The target is a ferritin-like domain-containing protein from Acidobacteriota, possibly just one domain of it: MSQQPAESAESLNTLLRAELAAVVAYQRALRSLDGRLDDDSEQVVGFAAGHQQSVAALQGCIRTLGGVPAARPGTPWSSFILLRDELSVQQLLDAEECGLADYEASLPSFDGEVRELVELELIPRQRQHVTALSRILIDICGV

The starting binder is a nanobody (VHH): QVQLQESGGGLVQPGGSLRLSCAASGTYFELSDMGWYRQAPGKERELVASIELLGDTDYAESVEGRFTISRDNVKNTLYLQMNSLKPEDTAMYYCRDLLFDSWGQGTQVTVSS

The site is mostly helical, with the target's nonpolar Val23, Leu30, Val45 and Ala48 lying alongside its polar Gln27, Arg31 and Gln52. The nanobody reaches it through Tyr28, Glu30 and Leu31 in CDR1, Leu53 in CDR2 and Leu99 in CDR3. Binder Leu54 also touches target Val24 and Pro73, and binder Asp56 forms a salt bridge with target Arg72.

Numbering is sequential along each chain, with no antibody scheme, and all substitutions are in the binder. Every structure and change in binding here is computed, not measured.

## Mutant 1: Leu31 to Ile, Leu99 to Ile

Binder Leu31 rests against target Ala48 and makes a backbone hydrogen bond to target Gln27, while binder Leu99 lies against target Arg31. Changing both to isoleucine is predicted to strengthen binding, and this becomes the best design so far.

Ile31 keeps the old contacts and adds target Val45, and Ile99 adds target Gln27. Elsewhere, binder Tyr28 gains target Leu37, while binder Glu30 loses its backbone hydrogen bond to target Gln52. Branching closer to the backbone may fit this surface more snugly, though neither substitution is tested alone.

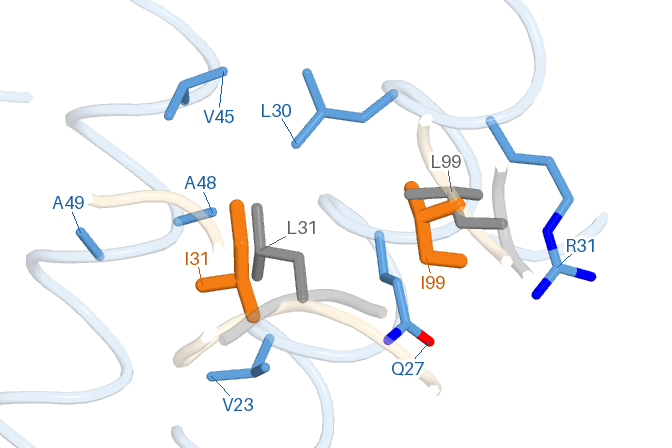
Leu31 to Ile and Leu99 to Ile, with old side chains in gray, new ones in orange, and target residues including Gln27, Arg31, Val45 and Ala48 in blue. Each close-up shows one of several predicted models, with close polar atoms joined by dashes; the discussion ignores those that don't recur across predictions.

## Mutant 2: Asp33 to Pro, Glu52 to Asp

Binder Asp33 hydrogen-bonds to target Gln27 and forms a salt bridge with target Arg31. Binder Glu52 has no consistent partner on the target. Computed binding goes down sharply.

The mutant cannot be placed reliably, so its contacts are unknown. Proline offers neither a charge nor a hydrogen-bonding side chain, and this design may depend on the aspartate for both.

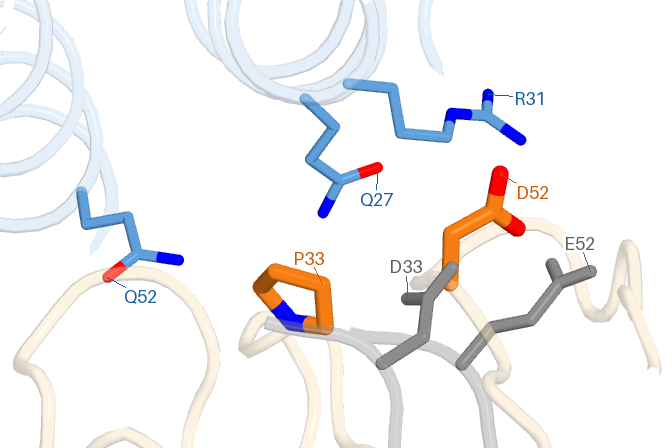
Asp33 to Pro and Glu52 to Asp, with target Gln27, Arg31 and Gln52.

## Mutant 3: Asp33 to Pro, Ile99 to Leu

The same proline replaces Asp33, partner of target Gln27 and Arg31, while binder Ile99, which leans on those same residues, returns to leucine. Predicted binding is much weaker, with no dependable model of the complex. The proline shared with mutant 2 is the likelier cause.

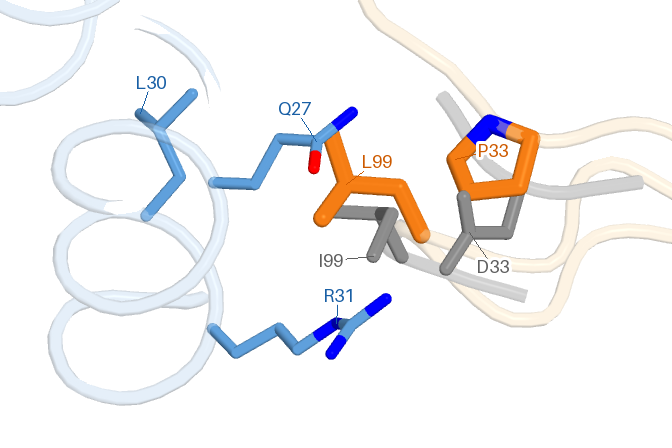
Asp33 to Pro and Ile99 to Leu, with target Gln27, Leu30 and Arg31.

## Mutant 4: Ile31 to Val, Asp33 to Pro

Here the proline comes with a shortening of Ile31, which touches target Val45 and Ala48 and bonds through its backbone to target Gln27. The mutant underperforms badly in silico, and its position is uncertain. None of the accompanying substitutions rescues Pro33, suggesting that the present interface needs Asp33's polar contacts.

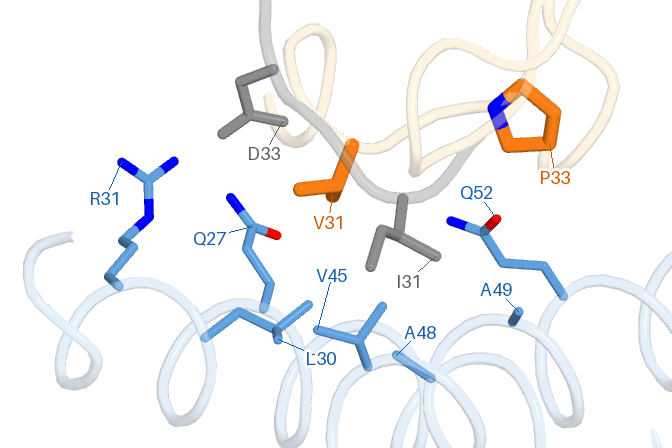
Ile31 to Val and Asp33 to Pro, with target Gln27, Arg31, Val45 and Ala48.

## Mutant 5: Tyr28 to Phe, Ile31 to Leu

Binder Tyr28 sits against target Leu37 and Val45, and binder Ile31 against target Val45 and Ala48. This pair is predicted to weaken binding greatly.

No clear binding geometry emerges. Since the starting design accommodates Leu31, the lost tyrosine hydroxyl may matter, although Tyr28's contacts do not explain why.

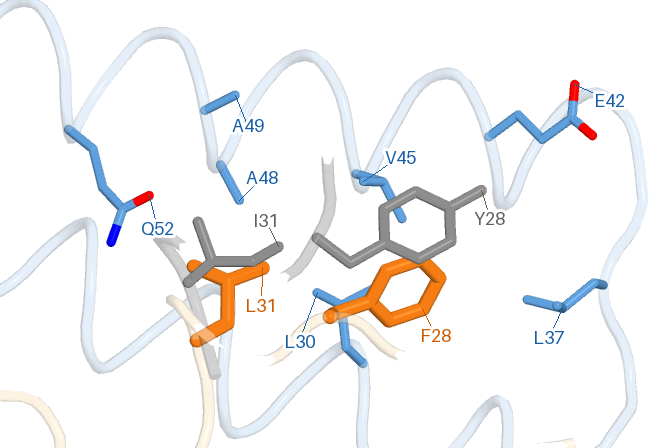
Tyr28 to Phe and Ile31 to Leu, with target Leu37, Val45 and Ala48.

## Mutant 6: Tyr28 to Asp, Ile31 to Tyr

The same binder residues, both touching target Val45, now change more drastically. The result is expected to be a far weaker binder and has no trustworthy placement. Aspartate would bring a charge to a nonpolar patch, and tyrosine may be too large for the space beside target Ala48.

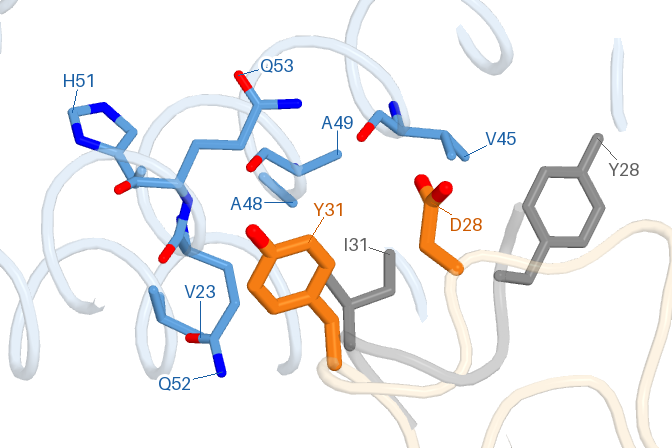
Tyr28 to Asp and Ile31 to Tyr, overlaid on the earlier design's pose, with target Val45, Ala48 and Gln52.

## Mutant 7: Asp33 to Asn, Phe100 to Leu

Binder Asp33 pairs with target Gln27 and Arg31, while Phe100 in CDR3 covers target Leu30. Computed binding drops steeply, leaving the new contacts unresolved. Asparagine can hydrogen-bond but cannot form a salt bridge, and leucine offers less surface than a ring. Either loss could be responsible.

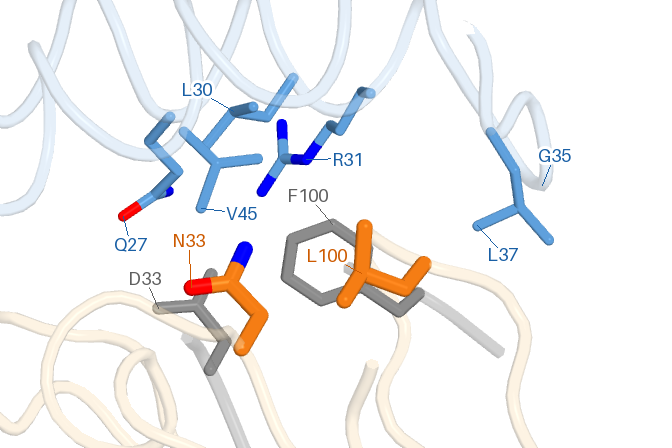
Asp33 to Asn and Phe100 to Leu, with target Gln27, Leu30 and Arg31.

## Mutant 8: Tyr28 to Phe, Phe100 to Ile

Both binder rings meet aliphatic side chains: Tyr28 touches target Leu37 and Val45, and Phe100 touches target Leu30. Predicted binding is weaker, though the decline is less severe than in mutant 7. The complex is again poorly defined. Isoleucine may be a poor substitute for a flat ring, and the missing hydroxyl could also contribute.

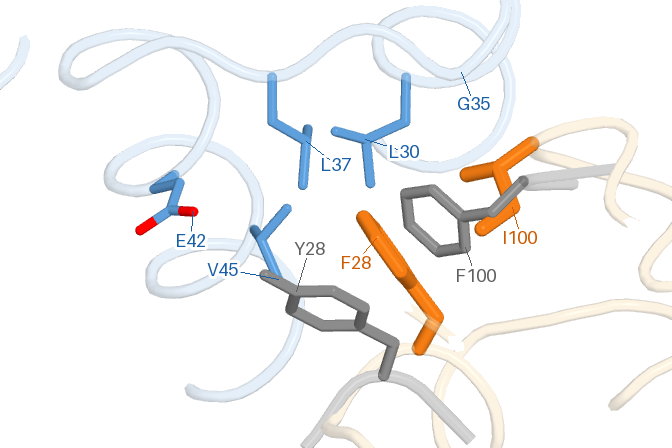
Tyr28 to Phe and Phe100 to Ile, with target Leu30, Leu37 and Val45.

## Mutant 9: Ile31 to Leu, Leu53 to Phe

Binder Ile31 nestles against target Val45 and Ala48, whereas Leu53 in CDR2 only grazes target Val23, Gln27 and Gln52. This mutant strongly underperforms in silico, without a reliable orientation. A bulky ring may crowd the target's glutamines, and Leu31 may give up the contact with target Val45.

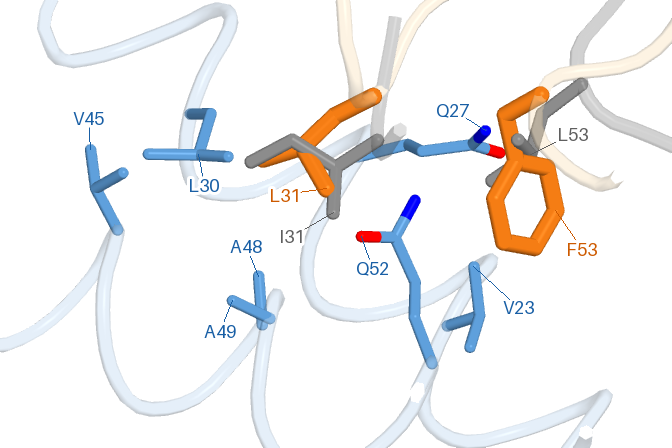
Ile31 to Leu and Leu53 to Phe, with target Val23, Gln27, Val45 and Gln52.

## Mutant 10: Ile31 to Val, Leu53 to Ser, Ile99 to Leu

Binder Ile31 contacts target Gln27, Val45 and Ala48, and binder Leu53 skims target Val23, Gln27 and Gln52. Binder Ile99 lies on target Gln27 and Arg31. Computed binding goes up, and all three substitutions carry forward in the best design so far.

Ser53 hydrogen-bonds to target Gln27 and Gln52. Val31 keeps its predecessor's contacts and adds target Leu30 and Ala49, while Leu99 touches target Gln27. Binder Glu30 regains its backbone bond to target Gln52, and binder Leu54 trades target Pro73 for Val23 and Gln52.

A small hydroxyl probably suits the glutamine amides better than leucine does, and smaller side chains may let the loops settle closer. The credit belongs to the combination.

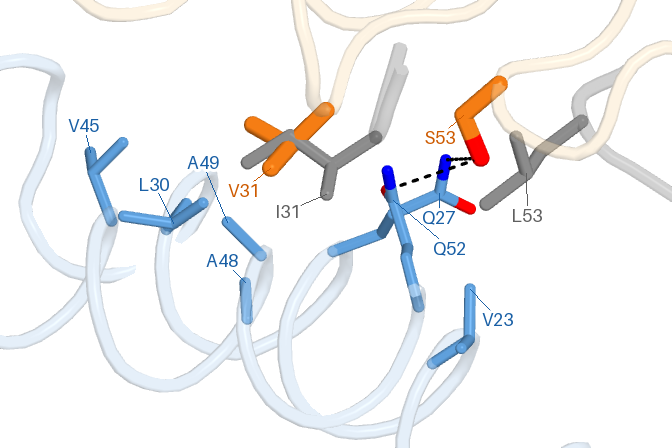
Ile31 to Val and Leu53 to Ser, with target Gln27, Leu30, Val45, Ala49 and Gln52.

## Mutant 11: Thr27 to Phe, Tyr28 to Phe

In CDR1, Thr27 brushes target Glu42 and Val45, and Tyr28 rests on target Leu37 and Val45. Predicted binding is far weaker, and no convincing arrangement appears. The ring at 27 may not fit. Every mutant carrying Phe28 has also fared worse, although always with another substitution.

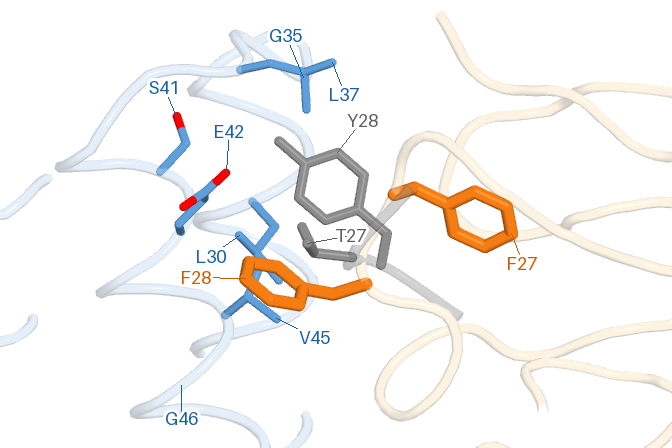
Thr27 to Phe and Tyr28 to Phe, overlaid on the earlier design's pose, with target Leu37, Glu42 and Val45.

## Mutant 12: Glu30 to Asn, Ser32 to Gln, Phe100 to Trp

On the binder, Glu30 makes a backbone hydrogen bond to target Gln52, Ser32 lightly touches target Gln27, and Phe100 meets target Leu30. Together, the substitutions are predicted to weaken binding substantially. The new contacts are uncertain, but extra bulk at 32 or 100 could push the loops away from the target.

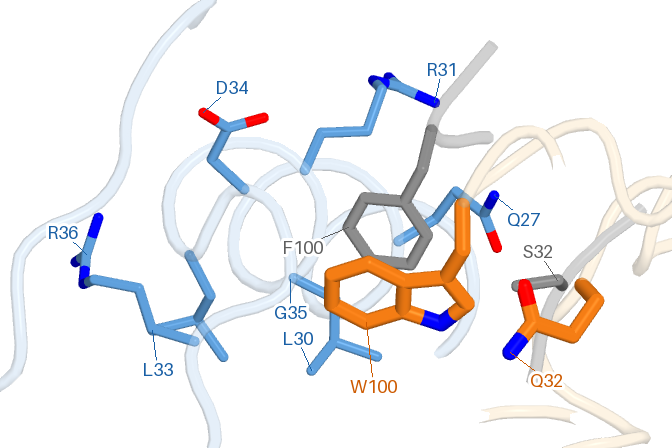
Ser32 to Gln and Phe100 to Trp, with target Gln27, Leu30, Arg31 and Asp34.

## Mutant 13: Ser53 to Asp, Phe100 to Tyr

Binder Ser53 bridges target Gln27 and Gln52, and binder Phe100 lies over target Leu30. Computed binding falls a long way, with no well-defined complex. Unlike serine, a charged aspartate side chain cannot donate a hydrogen bond and is costly to bury. The tyrosine hydroxyl may also sit poorly beside a leucine.

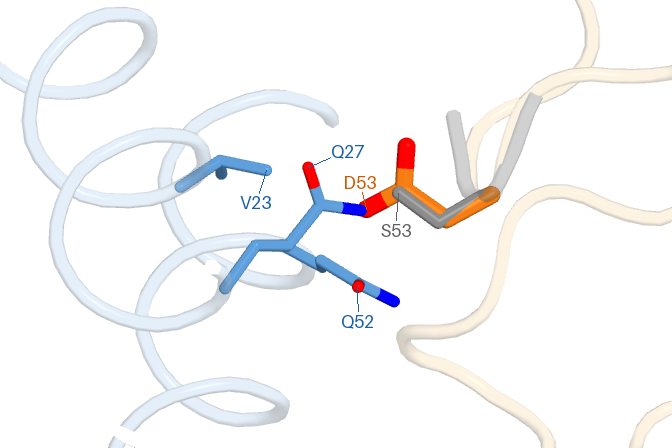
Ser53 to Asp, overlaid on the earlier design's pose, with target Val23, Gln27 and Gln52.

## Mutant 14: Val31 to Gly, Asp33 to Gly

Binder Val31 fits among target Leu30, Val45, Ala48 and Ala49. Binder Asp33 hydrogen-bonds to target Gln27 but no longer shows its salt bridge. The double glycine is expected to be a much weaker binder, and its placement is unclear. Removing valine probably empties a hydrophobic niche, while the glycines may make CDR1 too flexible.

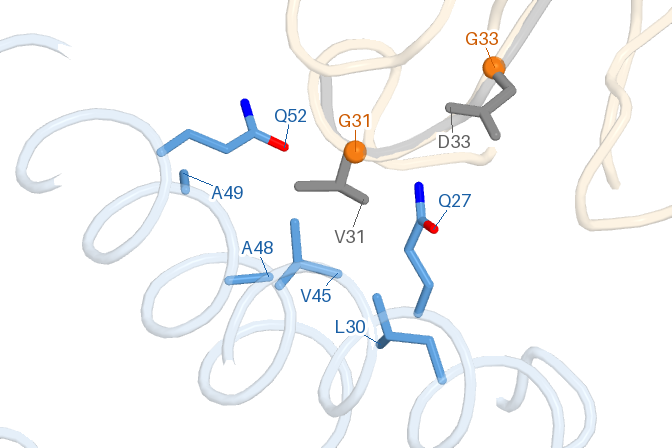
Val31 to Gly and Asp33 to Gly, overlaid on the earlier design's pose, with target Gln27, Leu30, Val45 and Ala48.

## Mutant 15: Asp33 to Pro, Glu52 to Asp

The substitutions of mutant 2 now meet a design in which binder Asp33 bonds only to target Gln27 and binder Glu52 still lacks a steady contact. The mutant outperforms the best design so far in silico, and both substitutions are kept.

Pro33 only grazes target Gln27, and Asp52 makes no lasting contact. The gains lie elsewhere: binder Tyr28 reaches target Leu30, binder Glu30 reaches target Ala49, and binder Phe100 reaches target Arg31.

With the salt bridge already gone and binder Ser53 engaging target Gln27, Asp33 may have become dispensable, allowing proline to stiffen the loop usefully. Asp52 could contribute too. The same pair gives opposite outcomes in different backgrounds.

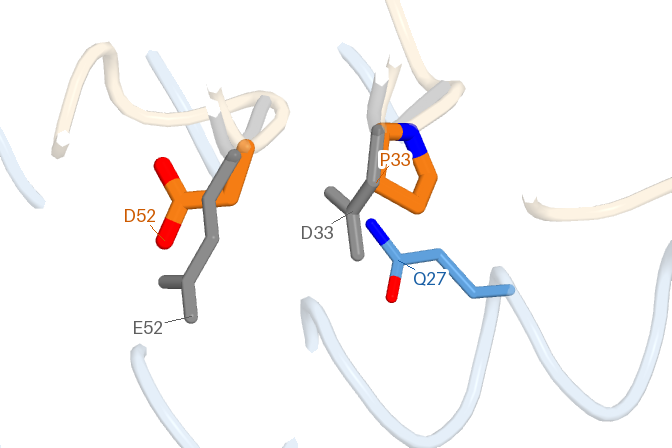
Asp33 to Pro and Glu52 to Asp, with target Gln27.

## Mutant 16: Glu30 to Tyr, Leu54 to Met

Binder Glu30 touches target Ala49 and makes a backbone bond to target Gln52, while binder Leu54 rests on target Gln52 and Val55. Predicted binding is much weaker, with no secure geometry to inspect. Tyrosine may crowd the helix, or flexible methionine may fit less firmly than leucine.

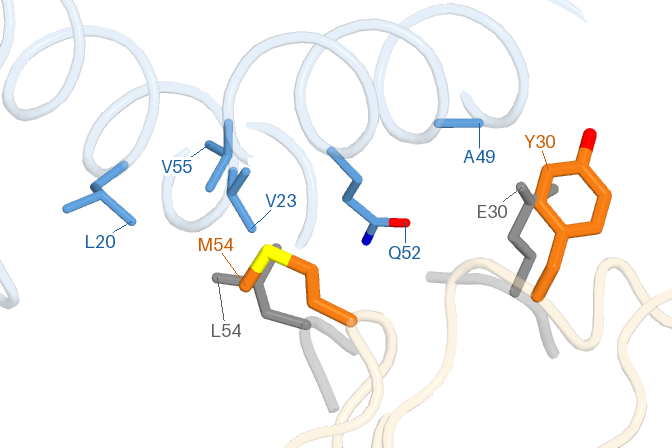
Glu30 to Tyr and Leu54 to Met, with target Ala49, Gln52 and Val55.

## Mutant 17: Glu30 to Asp, Leu99 to Gln, Phe100 to Tyr

Binder Glu30 contacts target Ala49 and Gln52. In CDR3, Leu99 lies along target Gln27 and Arg31, and Phe100 along target Leu30, Arg31 and Asp34. Computed binding goes down heavily, and the binding mode is unresolved. More polar CDR3 side chains may be less suited to covering the carbon-rich parts of these residues, though the shorter Asp30 could also matter.

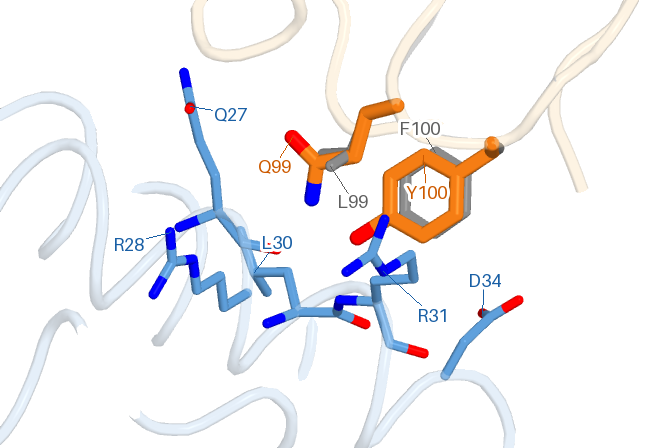
Leu99 to Gln and Phe100 to Tyr, overlaid on the earlier design's pose, with target Gln27, Leu30, Arg31 and Asp34.

## Mutant 18: Tyr28 to Ile, Ser53 to Gln

Binder Tyr28 spans target Leu30 and Val45, and binder Ser53 hydrogen-bonds to target Gln27 and Gln52. The mutant underperforms by a wide margin in silico and cannot be positioned with confidence. Glutamine may be too long to reproduce serine's bonds, and isoleucine lacks the ring's reach.

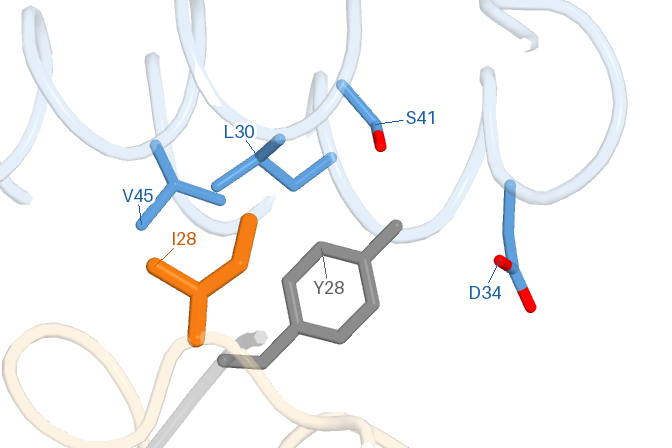
Tyr28 to Ile, overlaid on the earlier design's pose, with target Leu30, Asp34, Ser41 and Val45.

## The resulting design

The best design overall is mutant 15: QVQLQESGGGLVQPGGSLRLSCAASGTYFEVSPMGWYRQAPGKERELVASIDSLGDTDYAESVEGRFTISRDNVKNTLYLQMNSLKPEDTAMYYCRDLLFDSWGQGTQVTVSS

It differs from the start by Leu31 to Val, Asp33 to Pro, Glu52 to Asp and Leu53 to Ser, with position 99 back at leucine. Its predicted binding is far stronger than the starting design's, and its modelled interface is moderately confident.

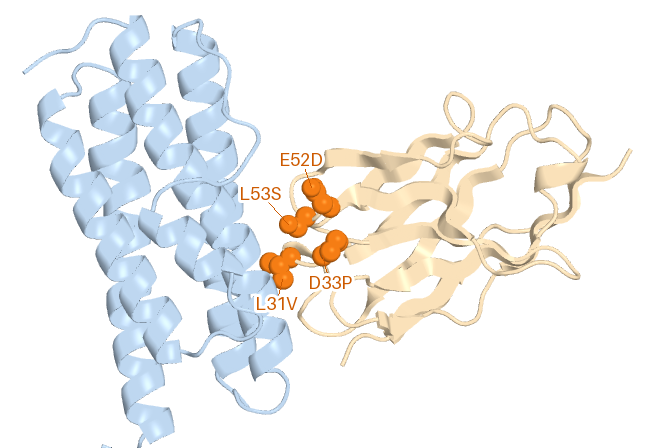
The whole final complex, with the target in pale blue, the binder in pale orange, and side chains that differ from the start as orange spheres.

The predictions favor a binder that covers the target's nonpolar patch while hydrogen-bonding to its glutamines. In CDR1, that means tyrosine at 28 over target Leu30 and Val45, and a compact valine at 31 against target Val45, Ala48 and Ala49. Binder Glu30 and Val31 add backbone bonds to target Gln52 and Gln27, respectively. In CDR2, a small, neutral serine at 53 engages those same glutamines, and leucine at 54 reaches target Val55. In CDR3, hydrophobic Leu99 and Phe100 cover the stretch from target Gln27 to Asp34.

The predictions disfavor replacing binder Tyr28, Glu30 or Phe100, putting glycine or tyrosine at 31, and putting a large or charged residue at 53, although all of this evidence comes from combined substitutions. Proline at 33 is favored only in the design that already has Val31, Ser53 and Leu99, where it arrives with Asp52. While binder Asp33 still forms a salt bridge with target Arg31, the predictions favor leaving it in place.